The target is a CENP-V/GFA domain-containing protein from Enterococcus.

Target sequence: MDVSGSCLCGKVTINLTGVAKEITVCHCSLCQKFHGGPMFALAPCAEDQIALQGAKWLRRYDSSEWAQRGFCSQCGSSLFFYLKEAHTYFFAAGLFGNLPEAVLTEEIYTKDQPHFYHFAEPTTRWQKLQNP

Starting antibody Fv, numbered sequentially along each chain: VH: QVQLVQSGAEVKKPGSSVKVSCKASGGSFPRSQISWVRQAPGQGLEYLGYILVFWQFPRYNQKFKGRVTITADKSTSTAYMELSSLRSEDTAVYYCARGFFDEPSSGPMAYWGQGTMVTVSS VL: DVVMTQSPLSLPVTLGQPASISCRSSQSLLTDDGDTFLYWFQQRPGQSPRRLIYKVSNLDSGVPDRFSGSGSGTDFTLKISRVEAEDVGVYYCMQSYTAPPTFGQGTKLEIK

Predicted structure:
Amino acid sequence: MDVSGSCLCGKVTINLTGVAKEITVCHCSLCQKFHGGPMFALAPCAEDQIALQGAKWLRRYDSSEWAQRGFCSQCGSSLFFYLKEAHTYFFAAGLFGNLPEAVLTEEIYTKDQPHFYHFAEPTTRWQKLQNP
Amino acid sequence: QVQLVQSGAEVKKPGSSVKVSCKASGGSFPRSQISWVRQAPGQGLEYLGYILVFWQFPRYNQKFKGRVTITADKSTSTAYMELSSLRSEDTAVYYCARGFFDEPSSGPMAYWGQGTMVTVSS
Amino acid sequence: DVVMTQSPLSLPVTLGQPASISCRSSQSLLTDDGDTFLYWFQQRPGQSPRRLIYKVSNLDSGVPDRFSGSGSGTDFTLKISRVEAEDVGVYYCMQSYTAPPTFGQGTKLEIK
Repeated sequence: MDVSGSCLCGKVTINLTGVAKEITVCHCSLCQKFHGGPMFALAPCAEDQIALQGAKWLRRYDSSEWAQRGFCSQCGSSLFFYLKEAHTYFFAAGLFGNLPEAVLTEEIYTKDQPHFYHFAEPTTRWQKLQNP
Repeated sequence: QVQLVQSGAEVKKPGSSVKVSCKASGGSFPRSQISWVRQAPGQGLEYLGYILVFWQFPRYNQKFKGRVTITADKSTSTAYMELSSLRSEDTAVYYCARGFFDEPSSGPMAYWGQGTMVTVSS
Repeated sequence: DVVMTQSPLSLPVTLGQPASISCRSSQSLLTDDGDTFLYWFQQRPGQSPRRLIYKVSNLDSGVPDRFSGSGSGTDFTLKISRVEAEDVGVYYCMQSYTAPPTFGQGTKLEIK
């Protein structure tokens, strides 16, 4: 997929090329706090797949020794989860509108999933990242 | 006890392909970043690429210009590196190396396989 | 590509004496968050490489505390406080700040 999106206020715009259509949902407690719910993550992107404008409005939070979370400093929109060592970005799917080709296929960290929701889509479910 | 066990030595003719396997044990295989590094006789280390196993997301050193393919099979906990259009200068020991992207000693290449000698001769 | 330059390329050392290996990158490895993706590996004769140090100065599990790493920006150092016979081998620095990861040429440590 080639997709375009932005933060809520429009100051950060993002164009991605060659993104796989499979969506992963992370239910982990950190995603719940950062996103106000589970994170619907696009497939991984490397730096050569990403064109980002409005970098002066991009803030990064070091959420662990191995990861950062990006957000817009103006509107607070959650932008991405970043694996530092792999130089790999996972953008929030909601930034890109409907994504008519996207398919929810994987759910991770289901051990932290709140009881008040579940998805109708047929997914592979992982208690943590590893196969239980 | 993380271990990586690679397939045996291979002798290949120029223009052919080689596929080296790397069987991982210990830790969760889907959490792995599996890297491939080679070492020509008497030479230093050269990076080929890696794969993020969970997402099946490979990245390659552009020097190899589409000759390298890295894959992983979650069901067998095995990663593979295939190098095509072999030349005599591809004669080297090929290593797989494993990291876990969500552990305290994070970063690439924390654990290494024993190496696989690939000899390309006419 | 980022070029990693090691010095010296050959390092004869008297048993029990200190050793120091330099590694210099062609560009700064410092990120905005202060992480520096600089690593050290040891390859003993006839063996696979072994990671010694990650992110400049952090010792991997099982690495003796006589090894230490330091440096910042473009200049990095691996030190061995007292060289032992088992330390013979080739030492490589590596950067993973930008793709592709690149290694130094190696420094061969020998007992004189």

All structures and binding outcomes described here are computational predictions, and none has been measured.

With leucine in place of VH Tyr50, the first variant scores about level with the starting design, which remains the running best. This CDR-H2 position loses its hydrogen bond to the backbone of target Ala86. Meanwhile, VH Arg59 trades its salt bridge with target Asp48 for hydrogen bonds to the target backbone at Ala86 and His87, which may compensate.

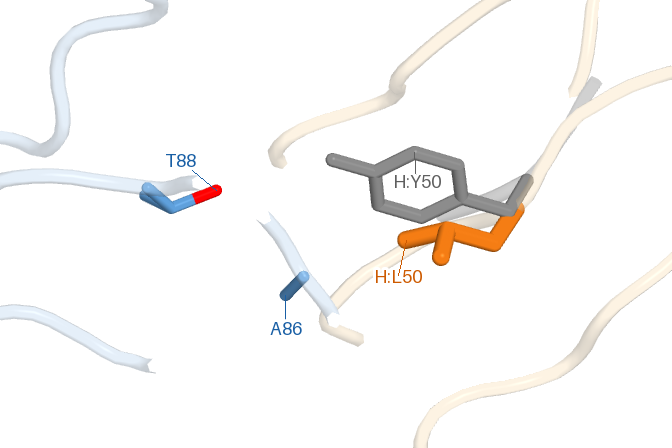
Leucine (orange) in place of VH Tyr50 (gray), with target Ala86 and Thr88 (blue). The close-ups each come from a single predicted structure, whose polar contacts are dashed; the description keeps to bonds found in a majority of the models.

Combining isoleucine in place of VH Gln33 with valine in place of VH Tyr50 leaves predicted binding about the same, and neither change is kept. Isoleucine, like glutamine, only grazes target Ala86, while valine makes no lasting contact. The tyrosine's hydrogen bond again appears dispensable.

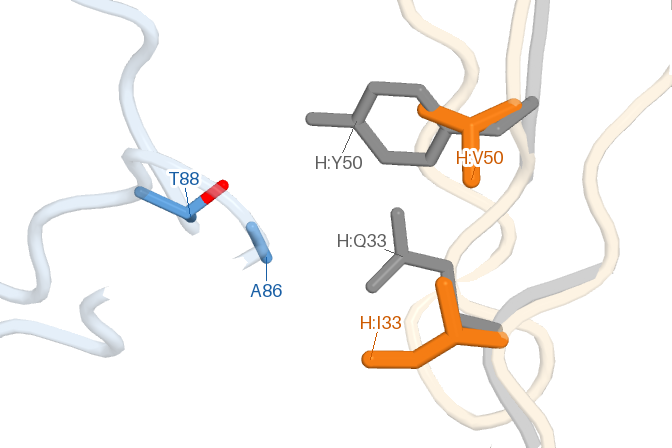
Isoleucine in place of VH Gln33 and valine in place of VH Tyr50, with target Ala86 and Thr88.

A variant with asparagine in place of VH Leu52 is predicted to bind far more weakly and is set aside. Leucine rests against target Ala86 and Thr88, but the variant yields no reliable model to compare. Burying a polar amide there probably costs interactions with water that the target cannot replace.

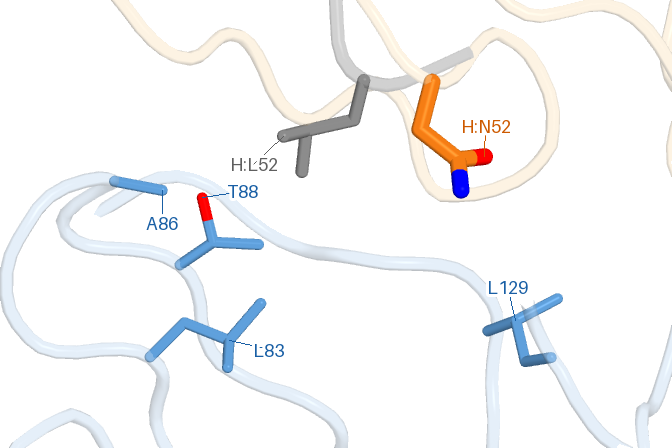
Asparagine in place of VH Leu52, with target Leu83, Ala86, Thr88 and Leu129.

Isoleucine in place of VH Phe54, together with threonine in place of VL Ser96, scores far below the running best and is dropped. The phenylalanine lies against target Ile108, Trp126 and Leu129, and the serine hydrogen-bonds to target Glu85 and, through its backbone, His87. Both replacements branch close to the backbone and might fit poorly, but the variant cannot be placed with confidence, and neither change can be blamed alone.

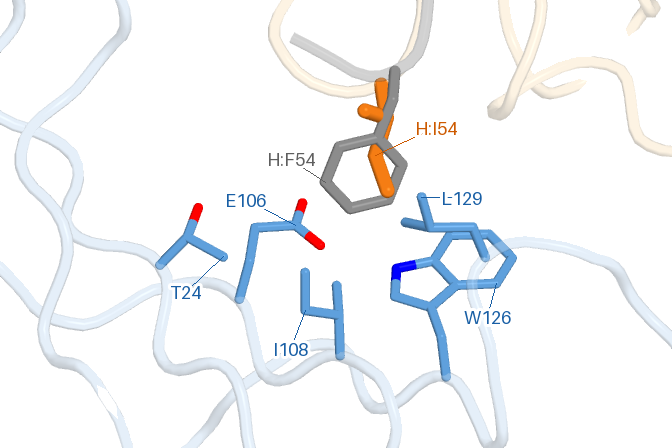
Isoleucine in place of VH Phe54, with target Glu106, Ile108, Trp126 and Leu129.

With leucine in place of VH Pro30 and histidine in place of VL Tyr97, the antibody is predicted to bind more tightly and becomes the running best. Proline in CDR-H1 only skims the target, whereas leucine settles against target Trp126, Leu129 and Gln130. Histidine in CDR-L3 keeps the backbone hydrogen bond to target His87. The longer nonpolar reach of leucine is a plausible explanation, although the two changes are not tested separately.

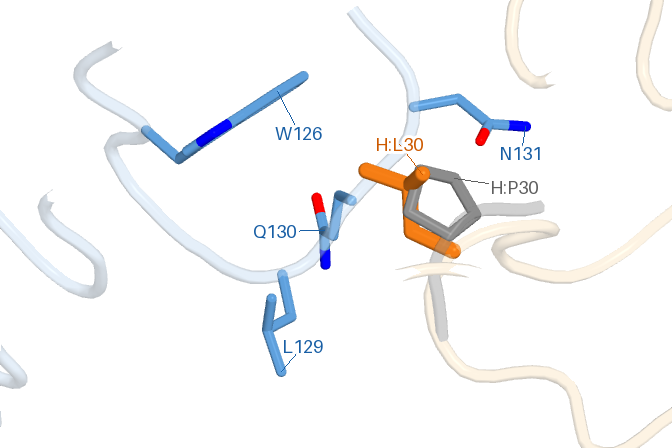
Leucine in place of VH Pro30, with target Trp126, Leu129, Gln130 and Asn131.

Tyrosine in place of VH Ser28 is computed to be neutral, so serine stays. The ring still touches target Gln130 but gives up serine's hydrogen bond to the backbone of target Leu129, which also loses contact with VH Leu30. New packing elsewhere, including VH Phe54 against target Glu106 and VH Pro104 against target Trp66, may offset these losses.

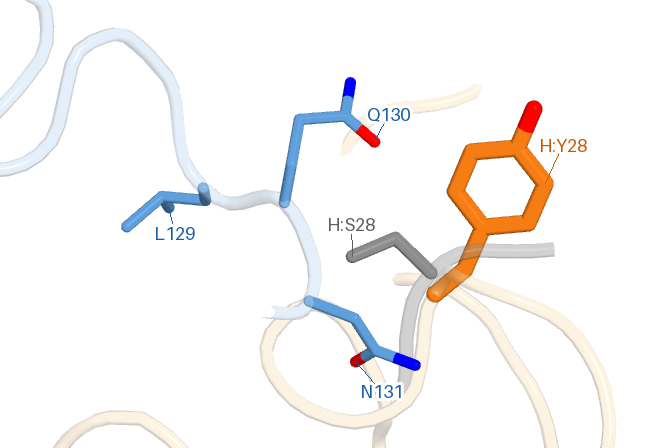
Tyrosine in place of VH Ser28, with target Leu129, Gln130 and Asn131.

Pairing tyrosine in place of VL Phe37 with asparagine in place of VL His97 is computed to be strongly unfavorable, and the running best stands. Phenylalanine contacts target Lys84, Glu85 and His87, and the backbone of VL His97 bonds to that same target histidine. Disturbing two neighbors of one short target segment may be too much, but without a trustworthy model the cause is unresolved.

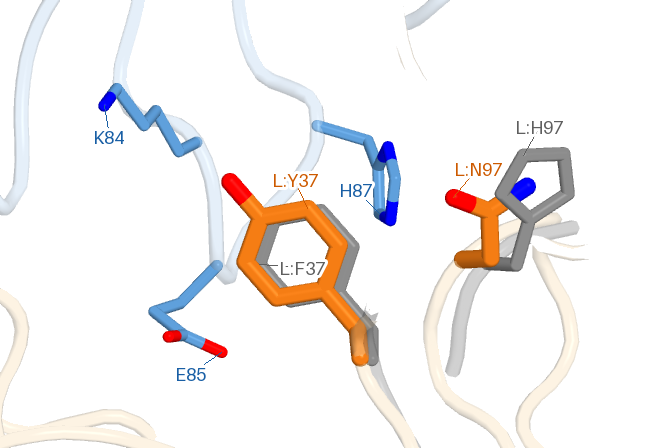
Tyrosine in place of VL Phe37 and asparagine in place of VL His97, overlaid on the earlier design's pose, with target Lys84, Glu85 and His87.

The variant with serine in place of VL Asp33 is predicted to bind better and takes over as the running best. The CDR-L1 aspartate has a salt bridge to target Lys84 and a hydrogen bond to target Gln68, but it also sits near the negative charge of target Asp62. Serine hardly reaches any of them. Relief of repulsion may outweigh the lost bonds, especially as VL Asp35 still pairs with the lysine. VH Phe54 and Phe57 also gain contacts with target Glu106 and Ala46, respectively.

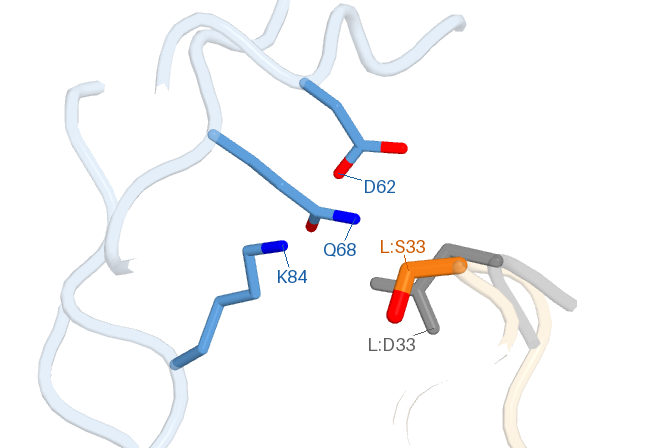
Serine in place of VL Asp33, with target Asp62, Gln68 and Lys84.

Leucine in place of VH Pro108 scores above the running best and is carried forward. Proline in CDR-H3 simply leans on target Glu85, while leucine forms a backbone hydrogen bond to it. Proline lacks a backbone NH, so the benefit may come from supplying that donor more than from the new side chain. Packing also appears between VH Gln33 and target Ala86, VH Trp55 and target Leu83, and VH Pro104 and target Glu65, though VL His97 loses its bond to target His87.

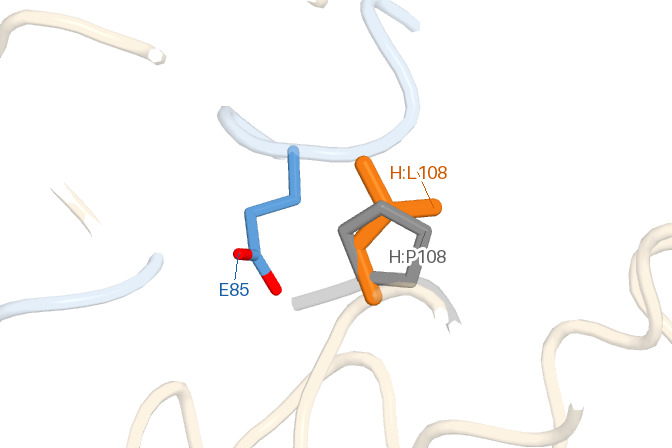
Leucine in place of VH Pro108, with target Glu85.

Predicted binding hardly moves with tyrosine in place of VH Phe101, and phenylalanine is retained. It touches target Trp66, Leu83 and Leu129, of which tyrosine keeps only Leu83, and VH Trp55 loses its own contact with that residue. The contacts do not explain why this thinner packing is tolerated.

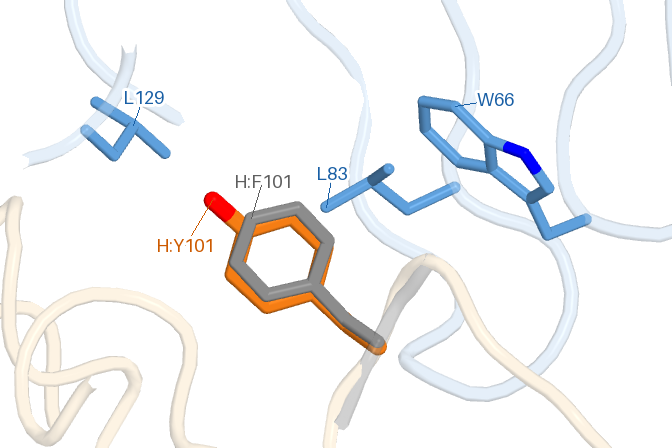
Tyrosine in place of VH Phe101, with target Trp66, Leu83 and Leu129.

A variant carrying leucine in place of VH Gln33 and asparagine in place of VL Pro100 scores on a par with the running best and is not adopted. Leucine meets target Ala86 as glutamine does, and VL position 100 has no stable contact either way. VH Leu108 loses its bond to target Glu85, perhaps balanced by new hydrogen bonds from VL Lys55 to the backbone of target Glu65 and from the VL Thr98 backbone to target His87.

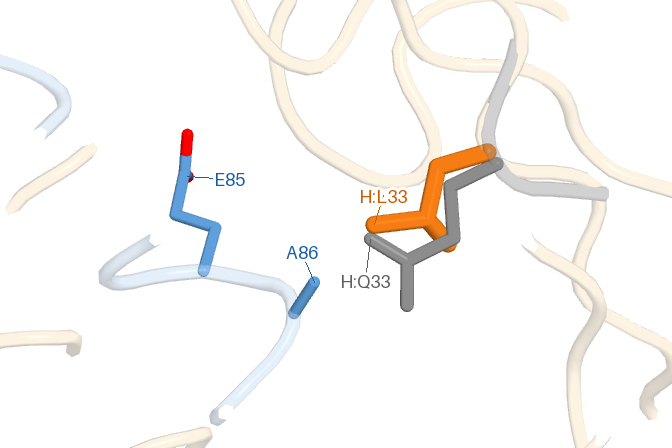
Leucine in place of VH Gln33, with target Glu85 and Ala86.

Asparagine in place of VH Ser28 makes little difference to predicted binding and is left out. Serine's contacts with target Leu129 and Gln130 disappear, as does the packing of VH Arg31 against that leucine. Together with the tyrosine variant at this position, this suggests that the serine contributes little.

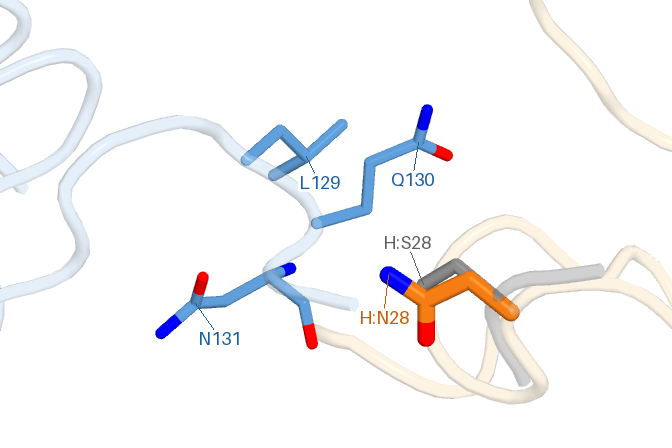
Asparagine in place of VH Ser28, with target Leu129, Gln130 and Asn131.

With tryptophan in place of VH Gln33, the antibody is predicted to bind about equally well, so glutamine remains. The larger ring reaches target Glu85 as well as Ala86, and VL His97 regains its backbone bond. However, VH Tyr50 and Leu52 lose their contacts with target Ala86, and VH Trp55 leaves target Leu83. The added bulk seems merely to exchange some contacts for others.

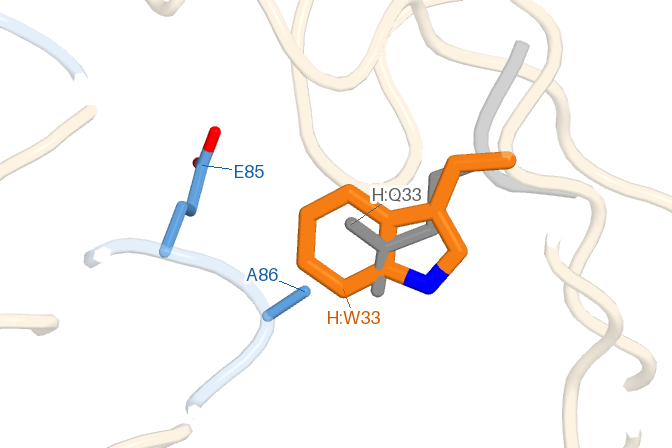
Tryptophan in place of VH Gln33, with target Glu85 and Ala86.

Proline in place of VH Leu108, combined with tyrosine in place of VL Phe37, is computed to be unfavorable and is discarded. Proline forfeits the backbone hydrogen bond to target Glu85, while tyrosine keeps target Lys84 and Glu85 but loses His87. Undoing the earlier leucine change could account for the decline, though tyrosine may contribute. This complex can still be modelled, so tyrosine alone may not explain the large drop seen when it is paired with VL Asn97.

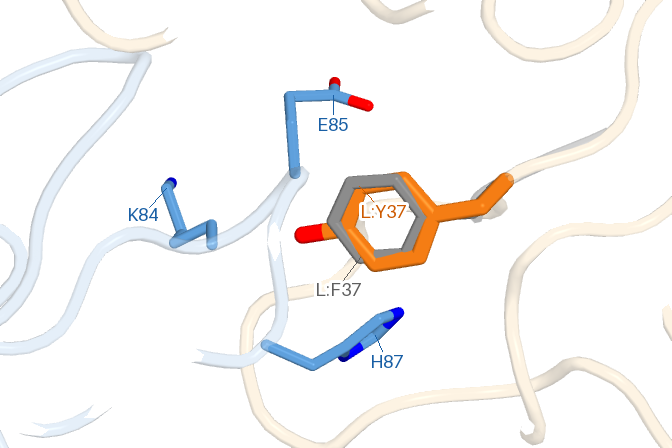
Tyrosine in place of VL Phe37, with target Lys84, Glu85 and His87.

Leucine in place of VH Phe54 scores about the same as the running best, which is unchanged. Leucine holds target Ile108 and Leu129 but loses Glu106 and Trp126, and a new salt bridge from VH Lys74 to target Glu106 may compensate. An aromatic ring thus seems optional here, and the earlier isoleucine variant may have suffered from its shape or from the accompanying VL change.

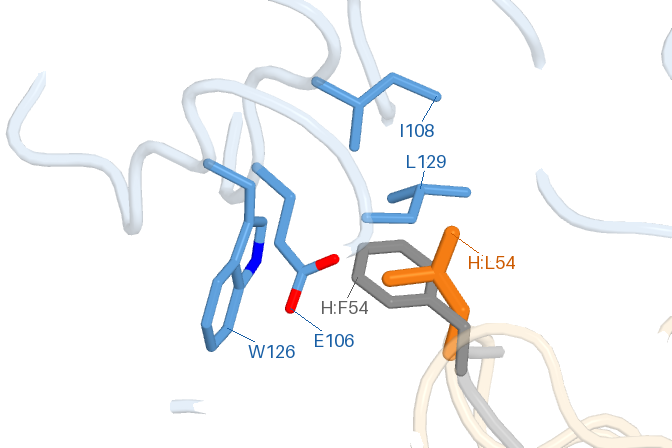
Leucine in place of VH Phe54, with target Glu106, Ile108, Trp126 and Leu129.

The best design overall carries leucine in place of both VH Pro30 and VH Pro108, serine in place of VL Asp33, and histidine in place of VL Tyr97. It is predicted to bind far more tightly than the starting design, with a confidently modelled interface.

Final sequence: VH: QVQLVQSGAEVKKPGSSVKVSCKASGGSFLRSQISWVRQAPGQGLEYLGYILVFWQFPRYNQKFKGRVTITADKSTSTAYMELSSLRSEDTAVYYCARGFFDEPSSGLMAYWGQGTMVTVSS VL: DVVMTQSPLSLPVTLGQPASISCRSSQSLLTDSGDTFLYWFQQRPGQSPRRLIYKVSNLDSGVPDRFSGSGSGTDFTLKISRVEAEDVGVYYCMQSHTAPPTFGQGTKLEIK

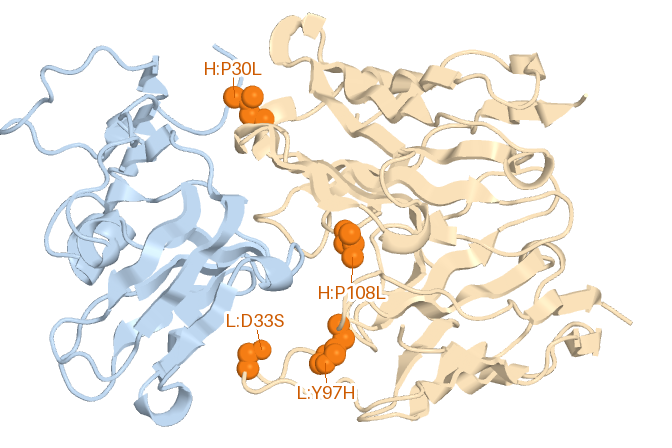
The final complex, with the target pale blue, the binder pale orange and the side chains that differ from the start as orange spheres.

Against this target, the predictions favor a broad nonpolar VH surface. VH Leu30 and Phe54 cover the region around target Trp126 and Leu129, with leucine also acceptable at position 54. VH Trp55 and Phe57 lie over target Pro44, and VH Phe101 reaches target Trp66 and Leu83. The clearest case for a hydrophobic side chain is VH Leu52, beside target Ala86 and Thr88, whereas VH positions 28, 33 and 50 accept varied replacements without gain.

Around target Lys84 to His87, the favored design supplies a negative charge at VL Asp35, a ring at VL Phe37, a hydroxyl at VL Tyr39, and backbone hydrogen bonds from VL Ser96 and VH Leu108. Near target Asp62, the predictions prefer a small neutral residue to aspartate at VL position 33. They argue against proline at VH 108, a polar amide at VH 52, and two combinations whose effects remain unseparated: VH Ile54 with VL Thr96, and VL Tyr37 with VL Asn97.